Student: The target is a ChrR-like cupin domain-containing protein from Pseudomonadota, and the binder is a nanobody.

Target sequence: MFKTALKAISAAALIALSTAAFAGGDEDHMTQLKDIEWTQFGNTPLHLSVLWGDRETGPYGMYLKIPGGFHVVEHGHTNTYYAVTIQGQWEHTRAGKKEVLPVGSFVMQPGEEFHDDACVGPKDCILLVVQNGKGDVLLPQ

Starting nanobody, numbered sequentially along its chain: QVQLQESGGGLVQAGGSLRLSCAASGSDVSLGQVTWYRQAPGKQREWVATMTINGGLLYASSVEGRFTLSRDNAKNTVYLQMNSLKPEDTAVYYCNLYWGGGLYWGQGTQVTVSS

A model of the two together, with the target as the first chain:
């Protein structure tokens, strides 16, 4: 039986606090994709690079990398996110509707709504993700 | 009806090896994503390794170089070869299958690594 203790994620976030301190430096304002420094997102195969702001405390923007062929299990977030496909074929499923979202595609994903994602091609997917509040992960029962 | 059965857990001394099996019925693991998770007492379930739908192999940094995924299509089974085991690897190991739009979980198999 898989059970998520959302309250316990806060303790794991203390470890993630140290990784958030590497949000690309305070002077970076132009960064080529090849120069992005990737950090593993928690205990997942996902990687991220915070481009501005501080994901732990407030509004931010990041690149998120989903390995090619990988399905991200159903999850949600407290805050709404806005995302654009930068690389690959992003598959996003919400409210029973599955969409494949090639480069340039845009999604507004409402906060607290559970959804799942996949990267359907062999190439890794990279998304620009923006939230007007701090990031988190909510798991369904 | 899709069912998953993990096996191969047990007690082993640090430095030893075990091979876990995730045998599936009612599905085709070669067309799905198979993920191993583990959960130690009092801790959150954590990702260990994934064989993606495209056959890619992904490993958590804590196990990379020690654990290896493989698949036997004739037996509809994915394996996790665990070498150089550490006490920190002690946990219940679960396999998860994403196949045909559905998610399926096994019941878990206990791995205990003694010092």
């Amino acid at each position: 039986m898989f059970k998520t203790a959302l309250k316990a994620i806060s303790a794991a976030a203390l470890i993630a606090l140290s990784t958030a301190a590497f949000a690309g430096g305070d002077e970076d304002h132009m960064t080529q994709l090849k120069d992005i420094e990737w950090t593993q997102f928690g205990n997942t195969p996902l990687h991220l690079s915070v481009l501005w702001g501080d994901r732990e405390t407030g509004p931010y923007g990041m690149y998120l990398k989903i390995p090619g062929g990988f399905h991200v299990v159903e999850h949600g977030h407290t805050n709404t996110y806005y995302a654009v496909t930068i690389q690959g074929q992003w598959e996003h499923t919400r409210a029973g509707k599955k969409e494949v979202l090639p480069v340039g595609s845009f999604v507004m994903q409402p906060g607290e709504e559970f959804h799942d994602d996949a990267c359907v091609g062999p190439k890794d997917c990279i998304l620009l993700v923006v939230q007007n509040g701090k990031g988190d992960v909510l798991l369904p029962q | 009806q899709v069912q998953l059965q993990e096996s191969g857990g047990g007690l082993v001394q640090a430095g030893g090896s075990l091979r876990l099996s995730c045998a599936a019925s009612g599905s085709d693991v070669s067309l799905g994503q198979v993920t191993w998770y583990r959960q130690a007492p009092g801790k959150q379930r954590e990702w260990v390794a994934t064989m993606t739908i495209n056959g890619g192999l992904l490993y958590a940094s804590s196990v990379e170089g020690r654990f290896t995924l493989s698949r036997d299509n004739a037996k509809n089974t994915v394996y996790l070869q665990m070498n150089s085991l550490k006490p920190e690897d002690t946990a219940v190991y679960y396999c998860n299958l994403y196949w045909g739009g559905g998610l399926y979980w096994g019941q878990g198999t206990q791995v205990t690594v003694s010092s």

Where do they meet?

Tutor: At a target strand carrying Gly69, Phe70 and His71, and the loops around it. The binder's CDR1 and CDR2 lie against that strand, its CDR3 reaches target His71 and Val73, and its framework Trp47 rests on target Asn43, Thr44 and Pro45. Every structure and outcome we discuss is computed, not measured.

Student: Take Ile53Ser/Leu58Ile, in CDR2. Binder Ile53 shares a backbone hydrogen bond with target Gly69, and Leu58 touches target Pro45 and Pro67. How does the mutant compare with the incumbent, our best design so far?

Tutor: It scores below the starting design, which stays. No reliable pose emerges, so contacts cannot tell us which mutation is responsible.

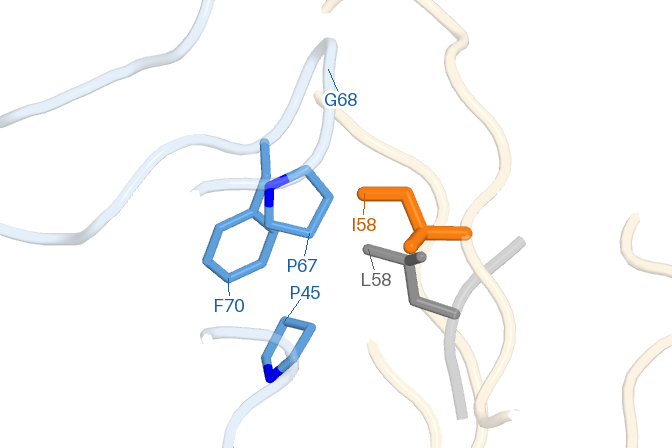
Binder Leu58Ile near target Pro45, Pro67 and Phe70, with the old side chain gray, the new one orange and target residues blue. Throughout, dashed lines are the polar contacts of just the one model drawn; a bond that most other predictions lack is treated as absent in the text.

Student: What about Gln33Arg/Leu58Tyr? Gln33, in CDR1, lies against target Phe70 and His71 and hydrogen-bonds to the His71 backbone, while Leu58 meets those two prolines.

Tutor: This mutant scores below the incumbent and cannot be placed with confidence. Both replacements are larger, so crowding is possible at either position.

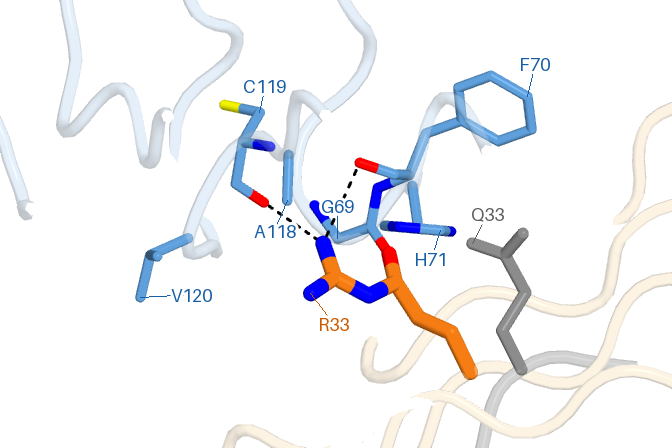
Binder Gln33Arg beside target Gly69, Phe70 and His71.

Student: And Ile53Arg/Leu58Ile, again changing the residues that meet target Gly69 and the prolines?

Tutor: It scores above the start and becomes the incumbent. The pose shifts: Arg53 hydrogen-bonds to target His71, and Ile58 touches target Pro67 and Phe70. Binder Tyr37 gains contact with target Asn43 and Trp47 adds a backbone hydrogen bond there, while binder Asn54 slips off target Gly69. Since Ile58 also accompanies serine in the earlier mutant, arginine's long polar reach probably makes the difference between the two.

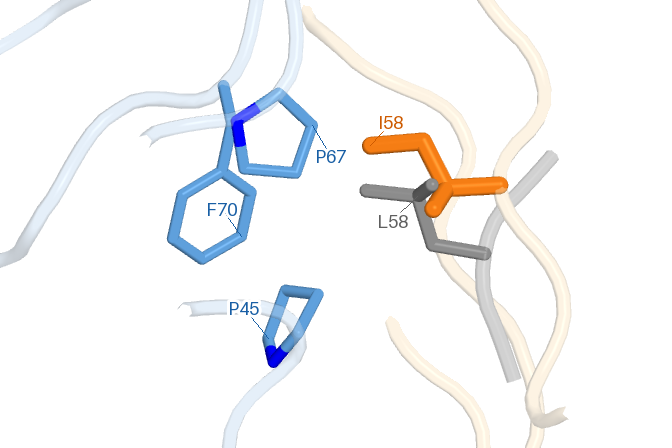
Binder Leu58Ile among target Pro45, Pro67 and Phe70.

Student: In CDR3, Leu103 rests against target Val73. What does Leu103Trp do?

Tutor: It scores far below the incumbent, with no dependable pose. The bulky indole may not fit where leucine meets that small hydrophobic side chain.

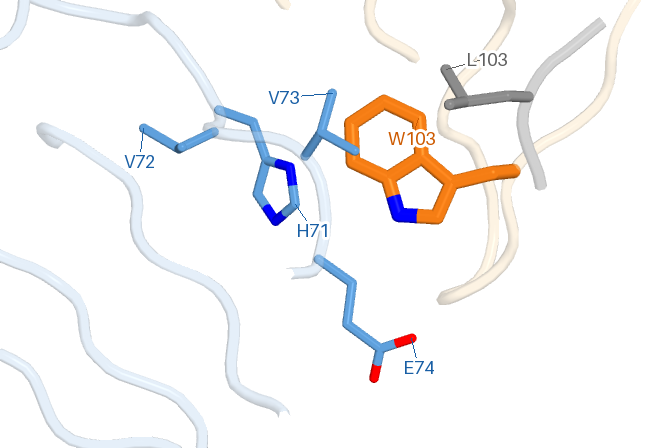
Binder Leu103Trp near target His71, Val72, Val73 and Glu74.

Student: Thr52Val/Leu103Ile changes that same Val73 contact, along with CDR2's Thr52, which lies on target Gly69 and Phe70. How does it fare?

Tutor: Far below the incumbent, and its placement is uncertain. Valine removes a hydroxyl and isoleucine moves a branch toward the backbone. Either could matter, even though size hardly changes.

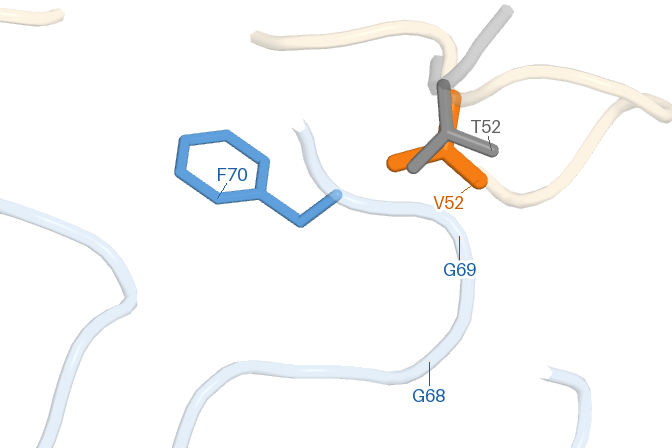
Binder Thr52Val beside target Gly68, Gly69 and Phe70.

Student: Tyr98, in CDR3, touches target His71 and Val73. What happens with Tyr98Glu?

Tutor: The mutant scores above the incumbent, so Glu98 is carried forward with Arg53 and Ile58. Glu98 both touches and hydrogen-bonds to target His71. A carboxylate is a good partner for a histidine NH, which plausibly outweighs the losses: binder Arg53's hydrogen bond to His71 and the two recently gained interactions with target Asn43.

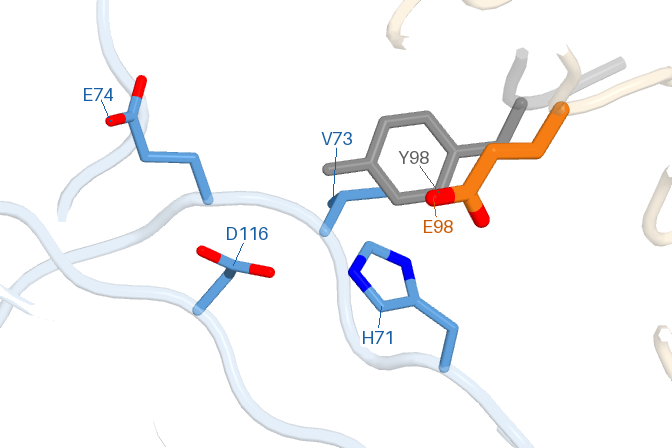
Binder Tyr98Glu near target His71, Val73, Glu74 and Asp116.

Student: Consider Ile58Leu/Leu103Phe. Ile58 currently meets target Pro67 and Phe70, and Leu103 meets target Val73.

Tutor: That pair scores far below the incumbent. Leu58 touches target Pro45 and Pro67, giving up Phe70, while Phe103 still reaches Val73. The lost Phe70 contact or the larger ring at 103 could be the cost, but we cannot separate them.

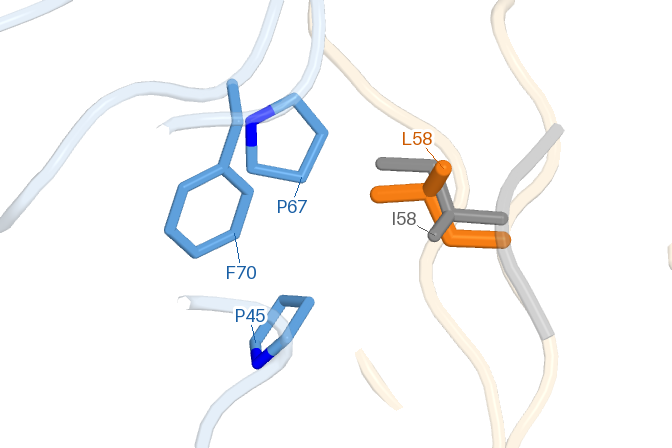
Binder Ile58Leu among target Pro45, Pro67 and Phe70.

Student: Arg53 still leans on target His71. How about Arg53Lys?

Tutor: Lysine scores below arginine. It only grazes target Gly69, and the His71 contact is gone. Positive charge alone seems insufficient; arginine's broad, flat tip may lie better against the histidine ring.

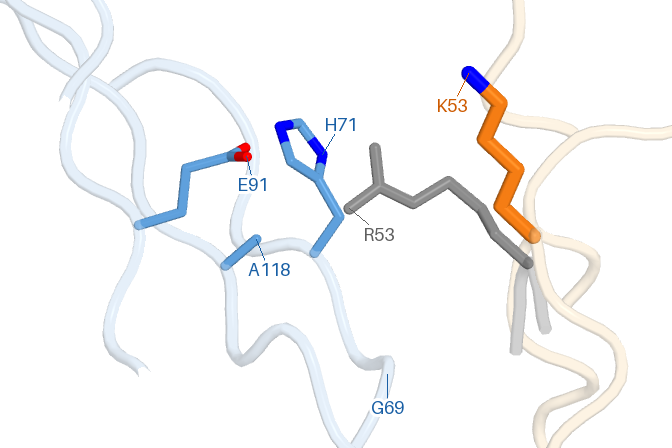
Binder Arg53Lys near target Gly69, His71, Glu91 and Ala118.

Student: And Gln33Glu, where the glutamine touches target Phe70 and bonds to the His71 backbone?

Tutor: It falls far below the incumbent, without a trustworthy pose. Glutamate has nearly the same shape, but it is charged and lacks the amide NH2. The target backbone may need a hydrogen-bond donor here.

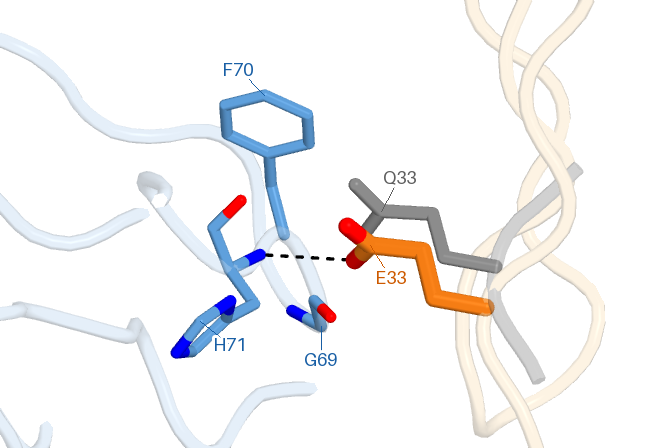
Binder Gln33Glu beside target Gly69, Phe70 and His71.

Student: Glu98Tyr/Leu103Phe alters both the hydrogen-bond partner of target His71 and the leucine on target Val73. What follows?

Tutor: A score far below the incumbent's, and no clear placement. Both mutants containing Phe103 do badly, which makes it suspect, though each carries another mutation.

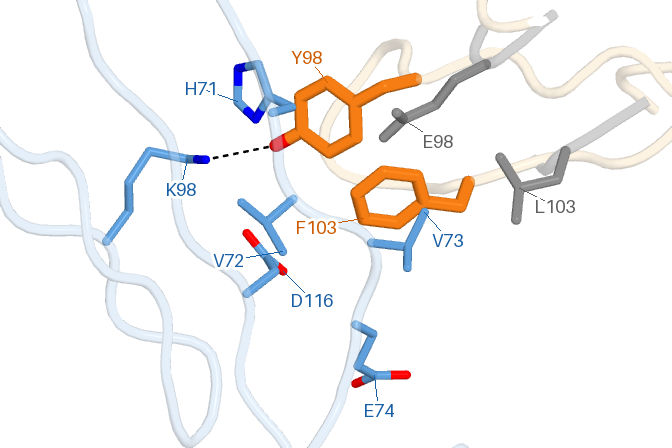
Binder Glu98Tyr/Leu103Phe near target His71, Val72, Val73 and Glu74.

Student: What if Glu98, bonded to target His71, changes alone, as Glu98Ser?

Tutor: Serine scores far below glutamate. It makes only glancing contact with target His71 and Val73, and is probably too short to keep the hydrogen bond.

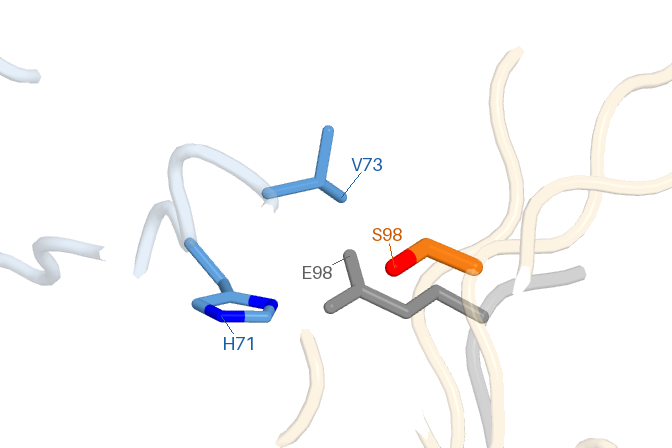
Binder Glu98Ser beside target His71 and Val73.

Student: Back in CDR2, Asn54 only brushes target Gly69 and Val120, and Gly56 has no stable contact. How does Asn54Ile/Gly56Arg compare?

Tutor: It scores above the incumbent, and both mutations are kept. Ile54 settles against target Gly69 and Pro122. Arg56 hydrogen-bonds to the Pro122 backbone and forms a salt bridge with target Asp124, and binder Trp47 regains its backbone hydrogen bond to target Asn43. Hydrophobic contact and charge pairing along the Pro122 loop could both improve predicted binding, in unknown shares.

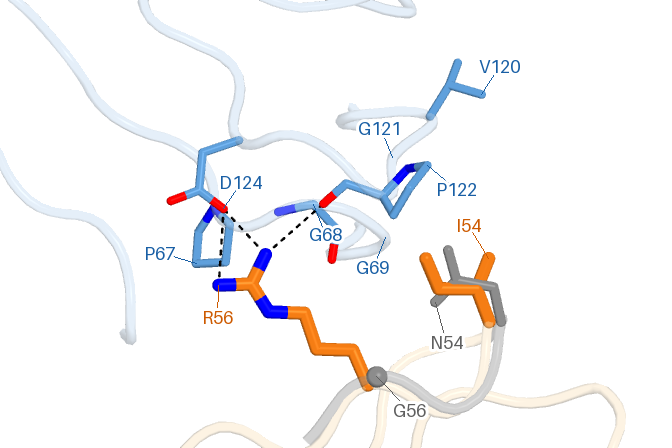
Binder Asn54Ile/Gly56Arg near target Gly69, Val120, Pro122 and Asp124.

Student: Now Val29Ala/Glu98Tyr. Val29, in CDR1, has no lasting target contact, while Glu98 bonds to target His71 and touches both it and Val73.

Tutor: This one scores below the incumbent. Ala29 has no lasting contact either, and Tyr98 touches His71 without the hydrogen bond or the Val73 contact. Those losses may explain it, although an indirect effect of Ala29 is possible.

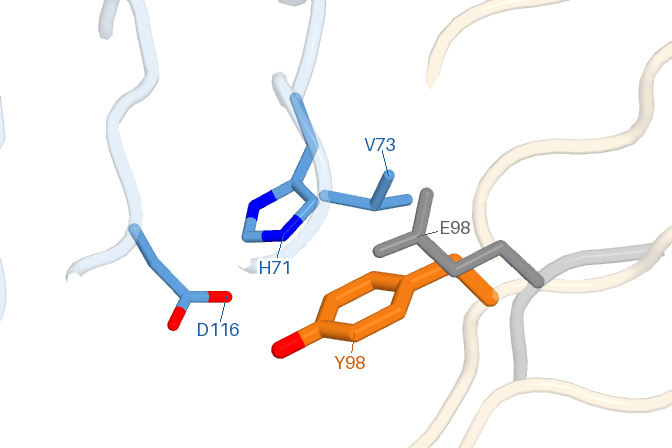
Binder Glu98Tyr near target His71, Val73 and Asp116.

Student: And Leu31Ser/Glu98Tyr? It replaces the same glutamate, and CDR1's Leu31 likewise has no steady partner on the target.

Tutor: It scores about level with the incumbent, which stays. Ser31 remains unengaged, but here Tyr98 hydrogen-bonds to target His71 and touches both it and Val73, and binder Arg56 adds contact with target Pro67. This suggests that the hydrogen bond matters more than a negative charge at 98. The contacts do not explain why tyrosine behaves differently in these two mutants.

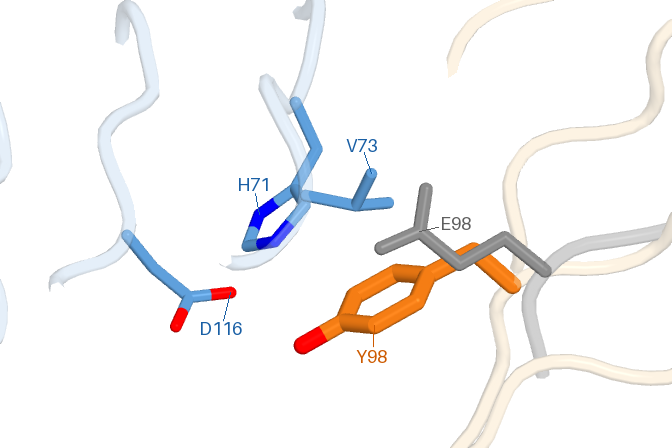
Binder Glu98Tyr alongside target His71, Val73 and Asp116.

Student: What about Arg56Ser/Ile58Trp? Arg56 holds the target's Pro122 backbone and Asp124, and Ile58 sits on target Pro67.

Tutor: It scores far below the incumbent and yields no convincing pose. Serine cannot make the salt bridge, and tryptophan may crowd the proline; either might account for the drop.

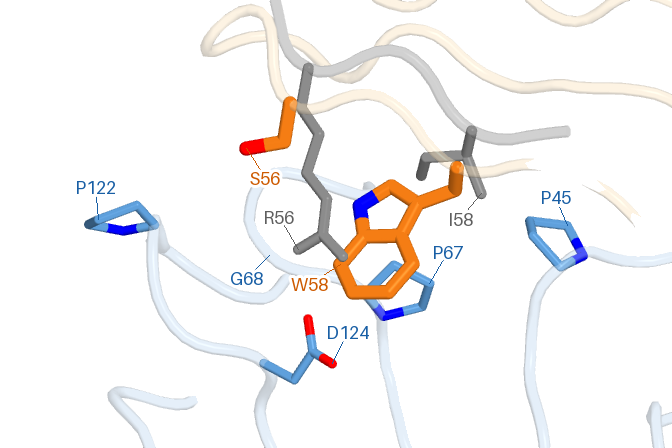
Binder Arg56Ser/Ile58Trp near target Pro45, Pro67, Pro122 and Asp124.

Student: In the incumbent, Arg53 touches target His71 and forms a salt bridge with target Glu91, while Ile54 lies on target Gly69 and Pro122. How does Arg53Gln/Ile54Tyr do?

Tutor: The mutant lands far below the incumbent. In a shifted pose, Gln53 just skims target Gly69, and Tyr54 meets target Gly69 and Val120. Losing the salt bridge and the contacts with His71 and Pro122 is a likely cause, though neither mutation is isolated.

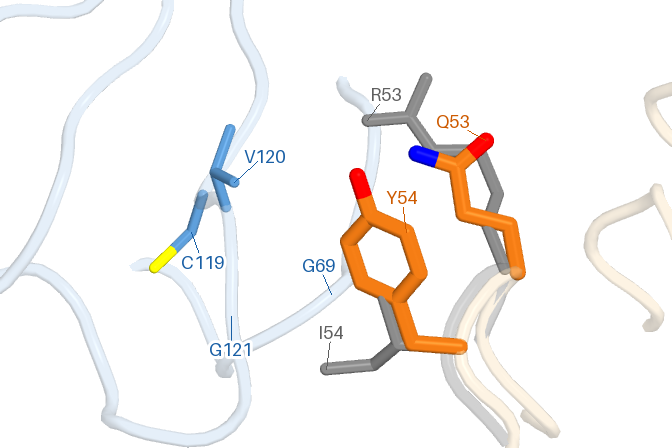
Binder Arg53Gln/Ile54Tyr near target Gly69, Val120 and Gly121, with the old binder laid onto the new pose.

Student: And Gln33Trp/Arg56Tyr? Gln33 touches target Phe70 and His71 and bonds to the latter's backbone, and Arg56 engages target Pro122 and Asp124.

Tutor: It scores far below the incumbent, with no reliable placement. These aromatic side chains probably cannot reproduce the hydrogen-bond geometry, and tyrosine offers Asp124 no positive charge.

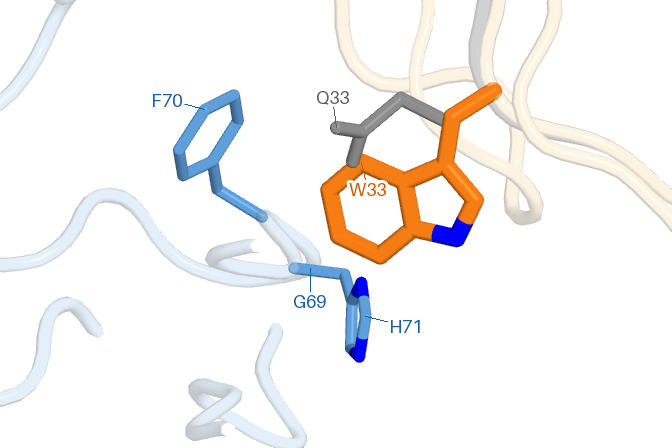
Binder Gln33Trp beside target Gly69, Phe70 and His71, with the mutant laid onto the earlier design's pose.

Student: Which design comes out best overall?

Tutor: The one carrying Ile53Arg/Asn54Ile/Gly56Arg/Leu58Ile/Tyr98Glu. It scores far above the start, and its interface is predicted with moderate confidence.

Final sequence: QVQLQESGGGLVQAGGSLRLSCAASGSDVSLGQVTWYRQAPGKQREWVATMTRIGRLIYASSVEGRFTLSRDNAKNTVYLQMNSLKPEDTAVYYCNLEWGGGLYWGQGTQVTVSS

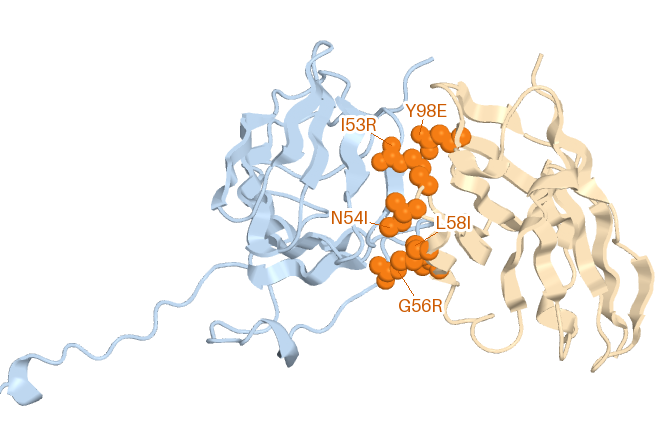
The whole final complex, with the target pale blue, the binder pale orange and side chains that differ from the start as orange spheres.

Student: So what does this target want from a binder?

Tutor: The predictions favor surrounding target His71 with polar side chains long enough to reach it. That means binder Gln33 for its backbone, a hydrogen-bond partner at 98, more consistently glutamate than tyrosine, and Arg53, which can also pair with target Glu91. At the target's Pro122 and Asp124, they favor hydrophobic Ile54 together with positively charged Arg56.

Around these, binder Thr50 and Thr52 cover target Phe70, Ile58 meets target Pro67, and framework Tyr37, Arg45 and Trp47 hold the target's Asn43 loop, though none of these is varied alone.

The predictions argue against glutamate at binder position 33, lysine at 53, serine at 98 and tryptophan at 103, where keeping leucine looks safest. More tentatively, because the evidence comes from paired mutations, they disfavor valine at 52 and aromatic rings at 33, 54, 56 and 58.